HypA, a hydrogenase maturation factor from Nitrososphaerota, posed a problem of mixed chemistry: its site combined a strand edge offering backbone hydrogen bonds, nonpolar side chains to cover, and glutamates that would be costly to bury without partners.

Target sequence: MRVIGLWAGKAPVGLRLMHEYVIARGVIDSLLKAVSGSGRRIRDFRVVVGELSMLNMELLNEALTRLLEASELRGAGFRMEVEPASVGCGSCGFSMSFREAVSGLSEEEKEMIHFIPDLLASYTSCKRCGSLDLRIVSGRGVSVRDVSILEQ

Starting minibinder sequence: MRVLSTYSRYIIVGKYAARVTLEYTDDGEIIMRVEIYKLPGGKEVPEEEVIKRFNEFVEKMRRVAEKVLEKLREMQ

Co-folded model of the target and the binder:
């Protein structure tokens, strides 16, 4: 195992370079595209963040706030919500929450599975058919929902 | 070298953030990257506390990486 360290040291360079900023820009761009040419304005929206997305909610909130203020969407509000992840059986189609699938495992074991999902089969099997073919099927992404439009 | 899987976590202490990223490569190795950022805001926290909490966080991530490698070897 190799360890590589970078220190930006002098200025807060990382906000524009952090993954949260890239995600936030994608959210803003998708909203702008949705109202492009309509003359409509967005009142508020909901940002749904998967529990396994690896995103820092505080940093994502800051990035969204800054990007909204600097855009044509200025004045729009938003809320953030965490979406539970789910695990599906590749053999029989049974599904359960990720939380259920890793219930009883240590925090370290949960992080290992989050990093390498194939390790889930080392700890559990499908409760319906006994298969080891378990996959994370949702809860890794970010989506925008409940977009509310201002009339006029 | 190709990265097959990635895992990232942050810790924020005062005006600083540490991002630790694990990359699993097609060589069967894990690369751990540690990046330190100074944030535009945040509370004043003694530098000693920042260093202590960052070191603890990095060590936790190192243990995750070491255990993943151990488990992968057992599956092969």
């Amino acid at each position: 195992m190799r360890v590589i360290g970078l220190w930006a040291g002098k200025a807060p360079v990382g906000l524009r370079l952090m993954h949260e900023y890239v995600i936030a820009r994608g959210v803003i761009d998708s909203l702008l595209k949705a109202v492009s040419g309509s003359g409509r304005r967005i009142r508020d929206f909901r940002v749904v963040v998967g529990e396994l997305s690896m995103l820092n909610m505080e940093l994502l909130n800051e990035a969204l706030t800054r990007l909204l203020e600097a855009s044509e969407l200025r004045g729009a509000g938003f809320r953030m919500e965490v979406e539970p992840a789910s695990v599906g059986c590749g053999s029989c189609g049974f599904s359960m929450s990720f939380r259920e699938a890793v219930s009883g495992l240590s925090e370290e074991e949960k992080e290992m599975i989050h990093f390498i999902p194939d390790l889930l089969a080392s700890y559990t099997s499908c409760k319906r058919c006994g298969s080891l073919d378990l996959r994370i099927v949702s809860g890794r992404g970010v989506s925008v929902r409940d977009v509310s439009i201002l009339e006029q | 070298m190709r990265v097959l899987s990635t895992y990232s976590r942050y810790i924020i202490v005062g005006k600083y953030a540490a991002r630790v990223t694990l990359e699993y490569t097609d060589d069967g190795e894990i690369i751990m990257r540690v990046e330190i950022y100074k944030l535009p805001g945040g509370k004043e926290v003694p530098e000693e506390e920042v260093i202590k909490r960052f070191n603890e966080f990095v060590e936790k991530m190192r243990r995750v990486a070491e255990k993943v490698l151990e488990k992968l070897r057992e599956m092969q």

All structures and effects were computed rather than measured, with outcomes reflecting how a model rated each predicted interface. Each variant was made by editing the template, meaning the best binder design so far.

The first variant combined p.Ile30Glu with p.Ile36Val, and predicted binding was far weaker. In the template, binder Ile30 had paired its backbone with target Arg2 and rested against target Phe115, while binder Ile36 met target Trp7. The variant could not be placed reliably. A charge beside the phenylalanine ring was a plausible cause, though neither edit was isolated.

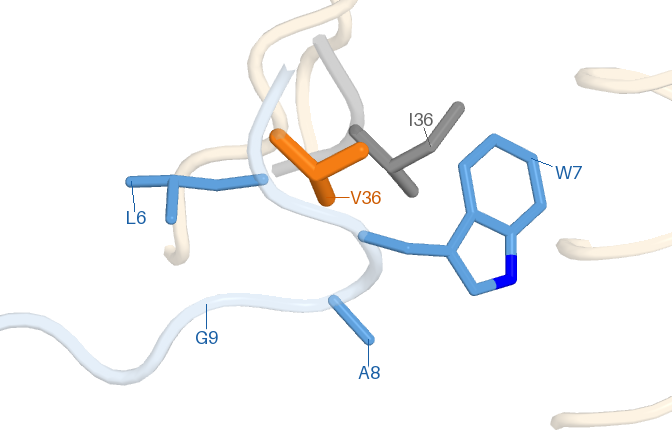
The p.Ile36Val edit, with the old side chain gray, the new one orange, and target Leu6, Trp7, Ala8 and Gly9 blue. The close-ups each come from a single predicted structure, whose polar contacts are dashed; the description keeps to bonds found in a majority of the models.

With p.Thr6Met and p.Met75Asn, computed binding stayed about level, and the template was retained. Binder position 6 only grazed target Met54 and Phe115 with either side chain. The new Asn75 hydrogen-bonded to target Ser122, but such a peripheral bond may have done little more than replace one with water.

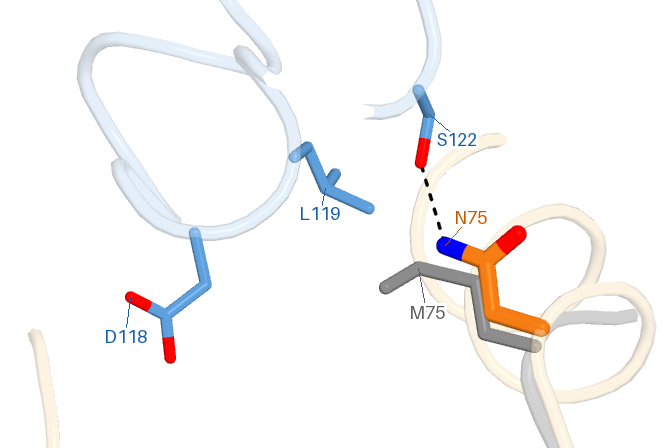
The p.Met75Asn edit beside target Asp118, Leu119 and Ser122.

The edits p.Ile12Lys and p.Ile36Pro increased predicted affinity, and both entered the template. Binder position 12 exchanged nonpolar contact with target Leu59 for a salt bridge to target Glu58, while position 36 gave up its packing against target Trp7. Binder Arg19 also gained a bridge to target Glu20. Better charge pairing may have outweighed the lost packing.

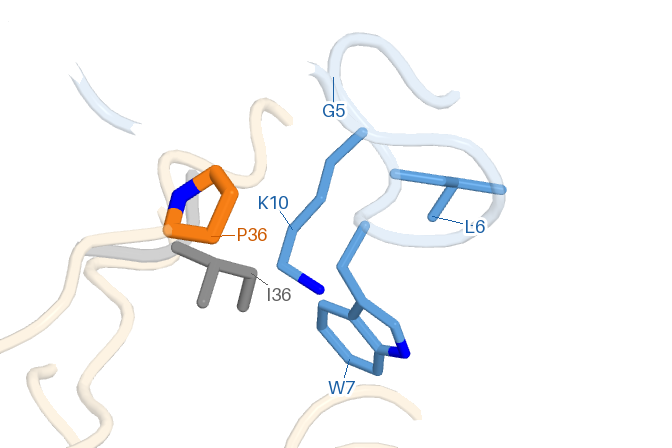
The p.Ile36Pro edit near target Gly5, Leu6, Trp7 and Lys10.

A variant carrying p.Leu22Ser and p.Val68Leu was much less likely to bind, by the model. Both positions still touched target Phe115, but position 68 traded target Leu119 for Ile116, and binder Tyr7 lost its hydrogen bond to target Glu111. Shrinking one neighbor of the Phe115 ring while enlarging another perhaps distorted the fit around it.

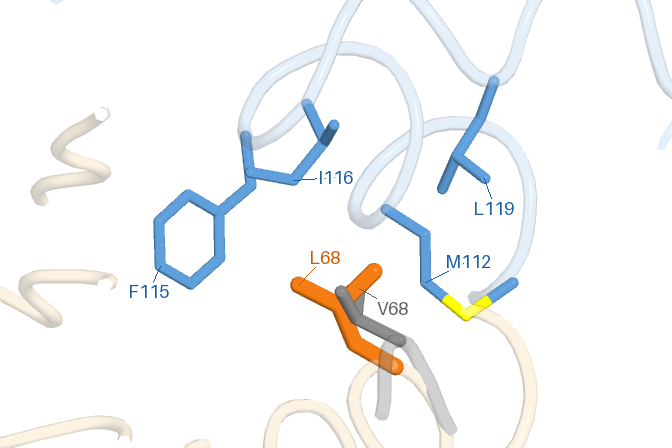
The p.Val68Leu edit with target Met112, Phe115, Ile116 and Leu119.

For p.Tyr37Phe with p.Lys60Tyr, the predicted effect was roughly neutral, and neither was kept. Binder Lys60 had lacked a steady partner, whereas tyrosine lay against target Glu108 and hydrogen-bonded to target Glu111. Binder Phe37 held target Met18 but not Val13, and binder Arg19 lost its salt bridge, so gains and losses may have cancelled.

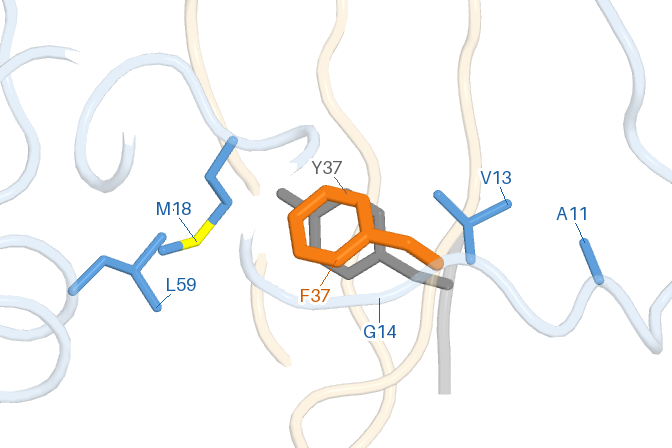
The p.Tyr37Phe edit among target Val13, Gly14, Met18 and Leu59.

After p.Tyr7Phe and p.Tyr37Met, computed binding went down. Binder Phe7 preserved the ring's contacts with target Met54, Glu111, His114 and Phe115, but had no hydroxyl to bond to the glutamate. Binder Met37 retained target Met18 and lost Val13. Either loss could have contributed.

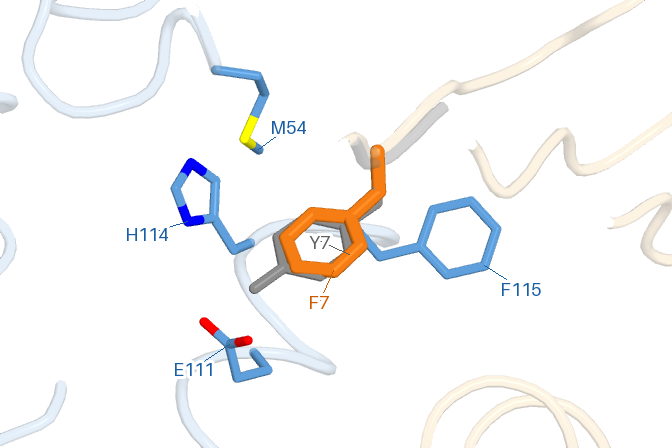
The p.Tyr7Phe edit with target Met54, Glu111, His114 and Phe115.

Pairing p.Ser5Ala with p.Ser8Ile decreased predicted affinity sharply. Alanine removed the hydrogen bond from binder Ser5 to the backbone of target Phe115, while position 8 merely brushed target Met54 before and after. These modest contact changes did not explain so large a drop.

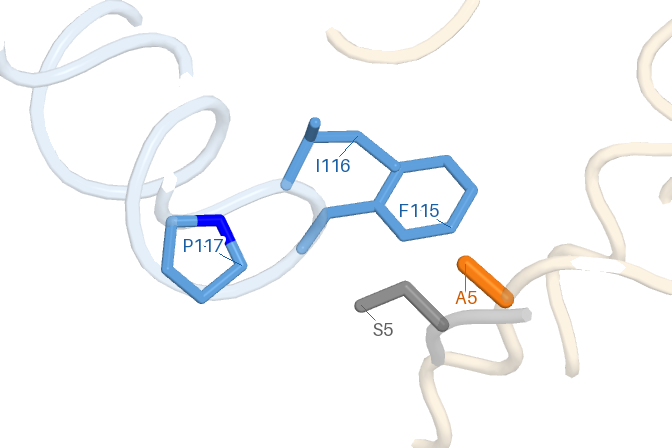
The p.Ser5Ala edit beside target Phe115, Ile116 and Pro117.

The predicted effect of p.Arg9Tyr and p.Lys38Val was negative. Binder Val38 gained backbone hydrogen bonds to target Pro12 and Gly14, but position 9 lost its faint contact with target Glu111. The bond from binder Tyr7 to that glutamate also disappeared, as did the bridge from binder Lys12 to target Glu58. Extra backbone pairing apparently could not compensate for these losses at the acidic residues.

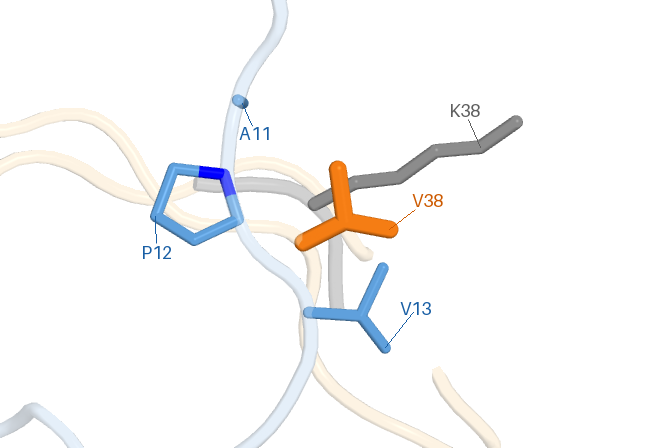
The p.Lys38Val edit alongside target Ala11, Pro12 and Val13.

Next came p.Ser8Leu and p.Val34Ser, which made predicted binding much weaker. Binder Leu8 settled against target Met54. Binder Ser34 kept the backbone pairing with target Ile4 but lost valine's contact with target Leu6. Serine is more polar and favors strands less than valine, which may have mattered, although this was also another large decline with a bulky residue at position 8.

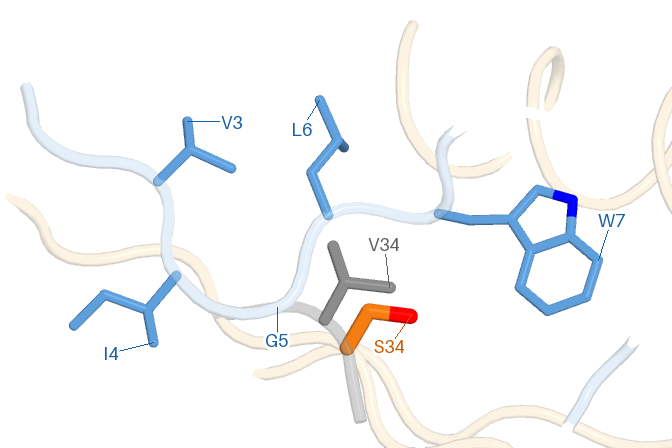
The p.Val34Ser edit opposite target residues Val3 through Trp7.

Together, p.Ser5Ala, p.Arg19Glu and p.Lys60Tyr made the design more likely to bind, by the model, and all three were carried forward. The charge reversal at binder position 19 switched its salt bridge from target Glu20 to Arg16. Binder Tyr60 reached target Glu108 and hydrogen-bonded to target Glu111 and the Glu107 backbone. No single edit could be credited. Position 5 again lost its hydrogen bond, suggesting that the bond was dispensable here and casting more suspicion on the earlier p.Ser8Ile.

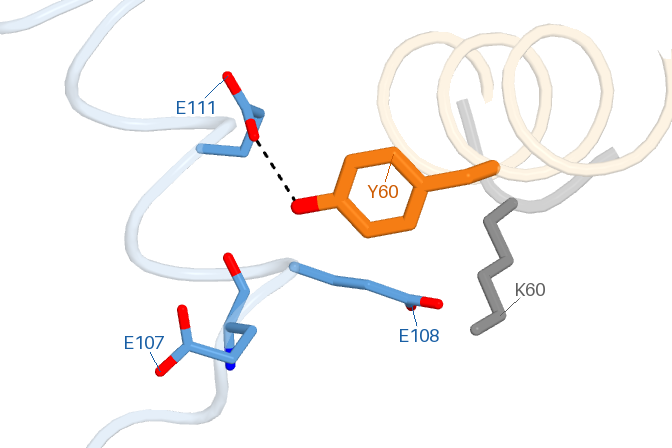
The p.Lys60Tyr edit with target Glu107, Glu108 and Glu111.

On this template, p.Tyr7His and p.Tyr37Leu lowered predicted affinity. Binder His7 still hydrogen-bonded to target Glu111, though it no longer packed against it. Binder Tyr37 had leaned on target Arg16 and Met18, whereas leucine found no lasting partner. The smaller side chains probably covered these surfaces less well.

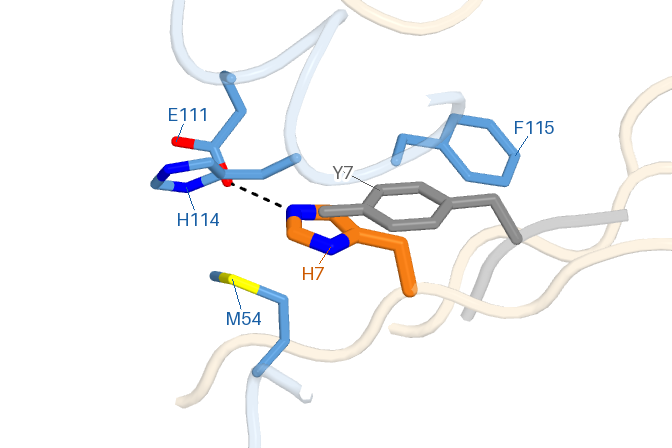
The p.Tyr7His edit among target Met54, Glu111, His114 and Phe115.

Introducing p.Val34Asn and p.Leu39Glu sent computed binding down. Like serine before it, binder Asn34 maintained backbone pairing with target Ile4 but let go of target Leu6. Binder position 39 stayed against target Met18, now placing a charge on a nonpolar side chain. Added polarity at either spot could have been costly.

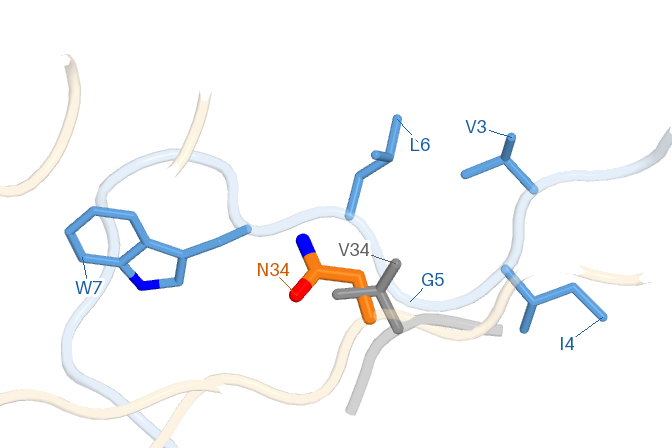
The p.Val34Asn edit beside target residues Val3 through Trp7.

The combination of p.Tyr24Ile, p.Tyr37Ile and p.Lys67Tyr had a strongly negative predicted effect. Binder Tyr24 had covered target Phe115 and Ile116, binder Tyr37 had met target Arg16 and Met18, and binder Lys67 had formed a salt bridge with target Glu108. No dependable arrangement of the complex emerged, and the costs of removing two rings and a charge could not be separated.

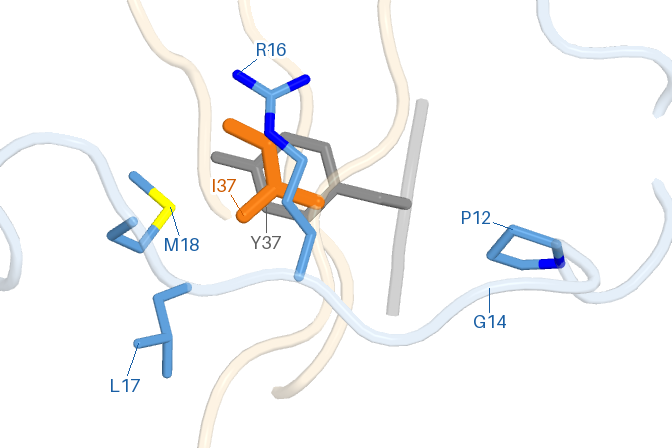
The p.Tyr37Ile edit, with the variant overlaid on the template's pose, near target Pro12, Gly14, Arg16, Leu17 and Met18.

With p.Met32Tyr and p.Pro36Trp, predicted binding was weaker. Binder Met32 had paired its backbone with target Arg2 and Ile4, but tyrosine kept only the Ile4 pairing. Binder Trp36 met target Trp7, as proline already did in this template. The added bulk may have disturbed the strand junction for little return.

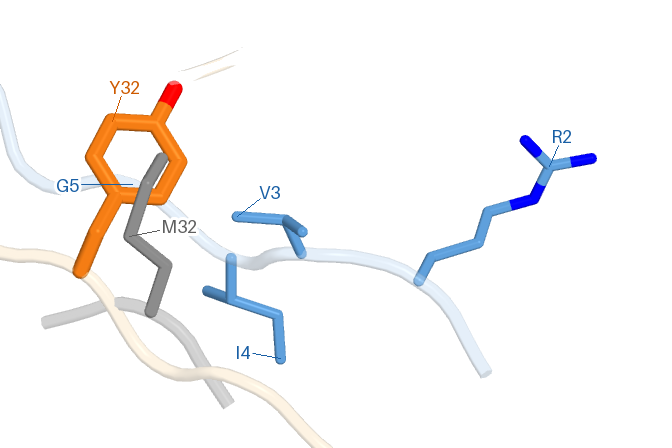
The p.Met32Tyr edit opposite target Arg2, Val3, Ile4 and Gly5.

The variant bearing p.Tyr10Ser and p.Tyr37Phe showed a large increase in predicted affinity and became the template. Binder Tyr10 had rested on target His19, whereas Ser10 hydrogen-bonded to target Glu20 and, through its backbone, to target Asn56. Binder Phe37 left target Arg16 and nestled among target Val13, Gly14, Leu15, Leu17 and Met18. Binder Lys12 gained bridges to target Glu58 and Glu62, although binder Glu19 lost its own to target Arg16. Since p.Tyr37Phe had appeared in a neutral variant, any benefit from it probably depended on the surrounding residues.

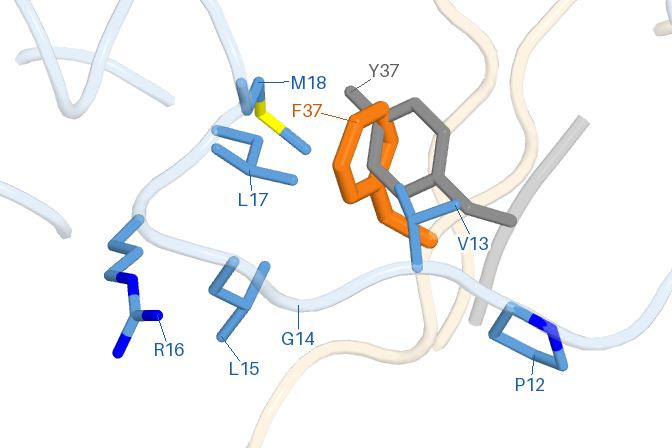
The p.Tyr37Phe edit with target residues Pro12 through Met18.

Under p.Arg9His, p.Ile30Glu and p.Val34Phe, computed binding fell steeply. Binder His9 lacked arginine's salt bridge to target Glu111. Binder Glu30 kept none of isoleucine's steady contacts with target Met1, Arg2 and Phe115, and binder Phe34 touched target Val3 and Trp7 but lost the backbone pairing with target Ile4. The strand junction appeared to have loosened at both ends.

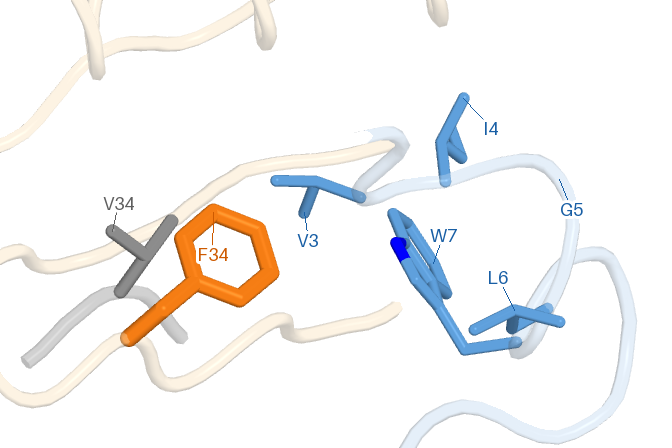
The p.Val34Phe edit alongside target residues Val3 through Trp7.

The best design overall carried p.Ser5Ala, p.Tyr10Ser, p.Ile12Lys, p.Arg19Glu, p.Ile36Pro, p.Tyr37Phe and p.Lys60Tyr. Its interface was modelled with confidence, and its predicted binding was far stronger than the starting design's.

Final sequence: MRVLATYSRSIKVGKYAAEVTLEYTDDGEIIMRVEPFKLPGGKEVPEEEVIKRFNEFVEYMRRVAEKVLEKLREMQ

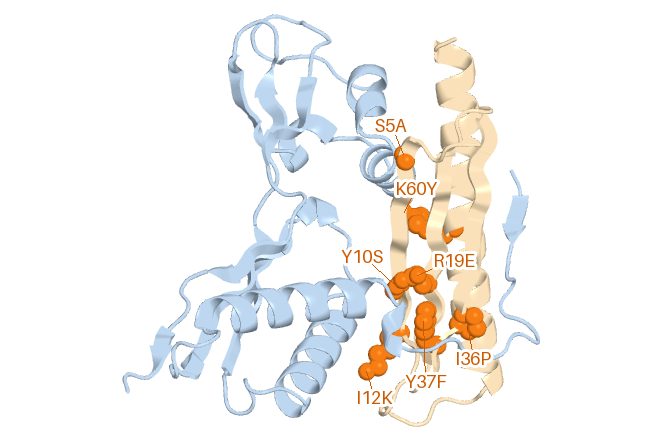
The whole final complex, with the target pale blue, the binder pale orange, and side chains that differ from the start as orange spheres.

The predictions favored a binder whose Ile30, Met32 and Val34 paired backbones with target Arg2 and Ile4 while supplying medium-sized nonpolar side chains. They also favored a hydrophobic enclosure for target Phe115, built from binder Tyr7, Leu22, Tyr24, Ile30 and Val68, and an aromatic binder Phe37 against target Val13 to Met18, accompanied by a small polar binder Ser10. The preferred partners for the glutamates were cations or hydroxyls: binder Lys12 for target Glu58 and Glu62, binder Arg63 and Lys67 for target Glu108, and binder Tyr7, Arg9 and Tyr60 for target Glu111.

The predictions disfavored variants with glutamate at binder position 30, polar or aromatic residues at 34, added bulk at 8 or 32, nonaromatic residues at 37, or replacements for Tyr7, Arg9 or the rest of the enclosure. Because edits always came in groups, each preference remained an inference from combinations.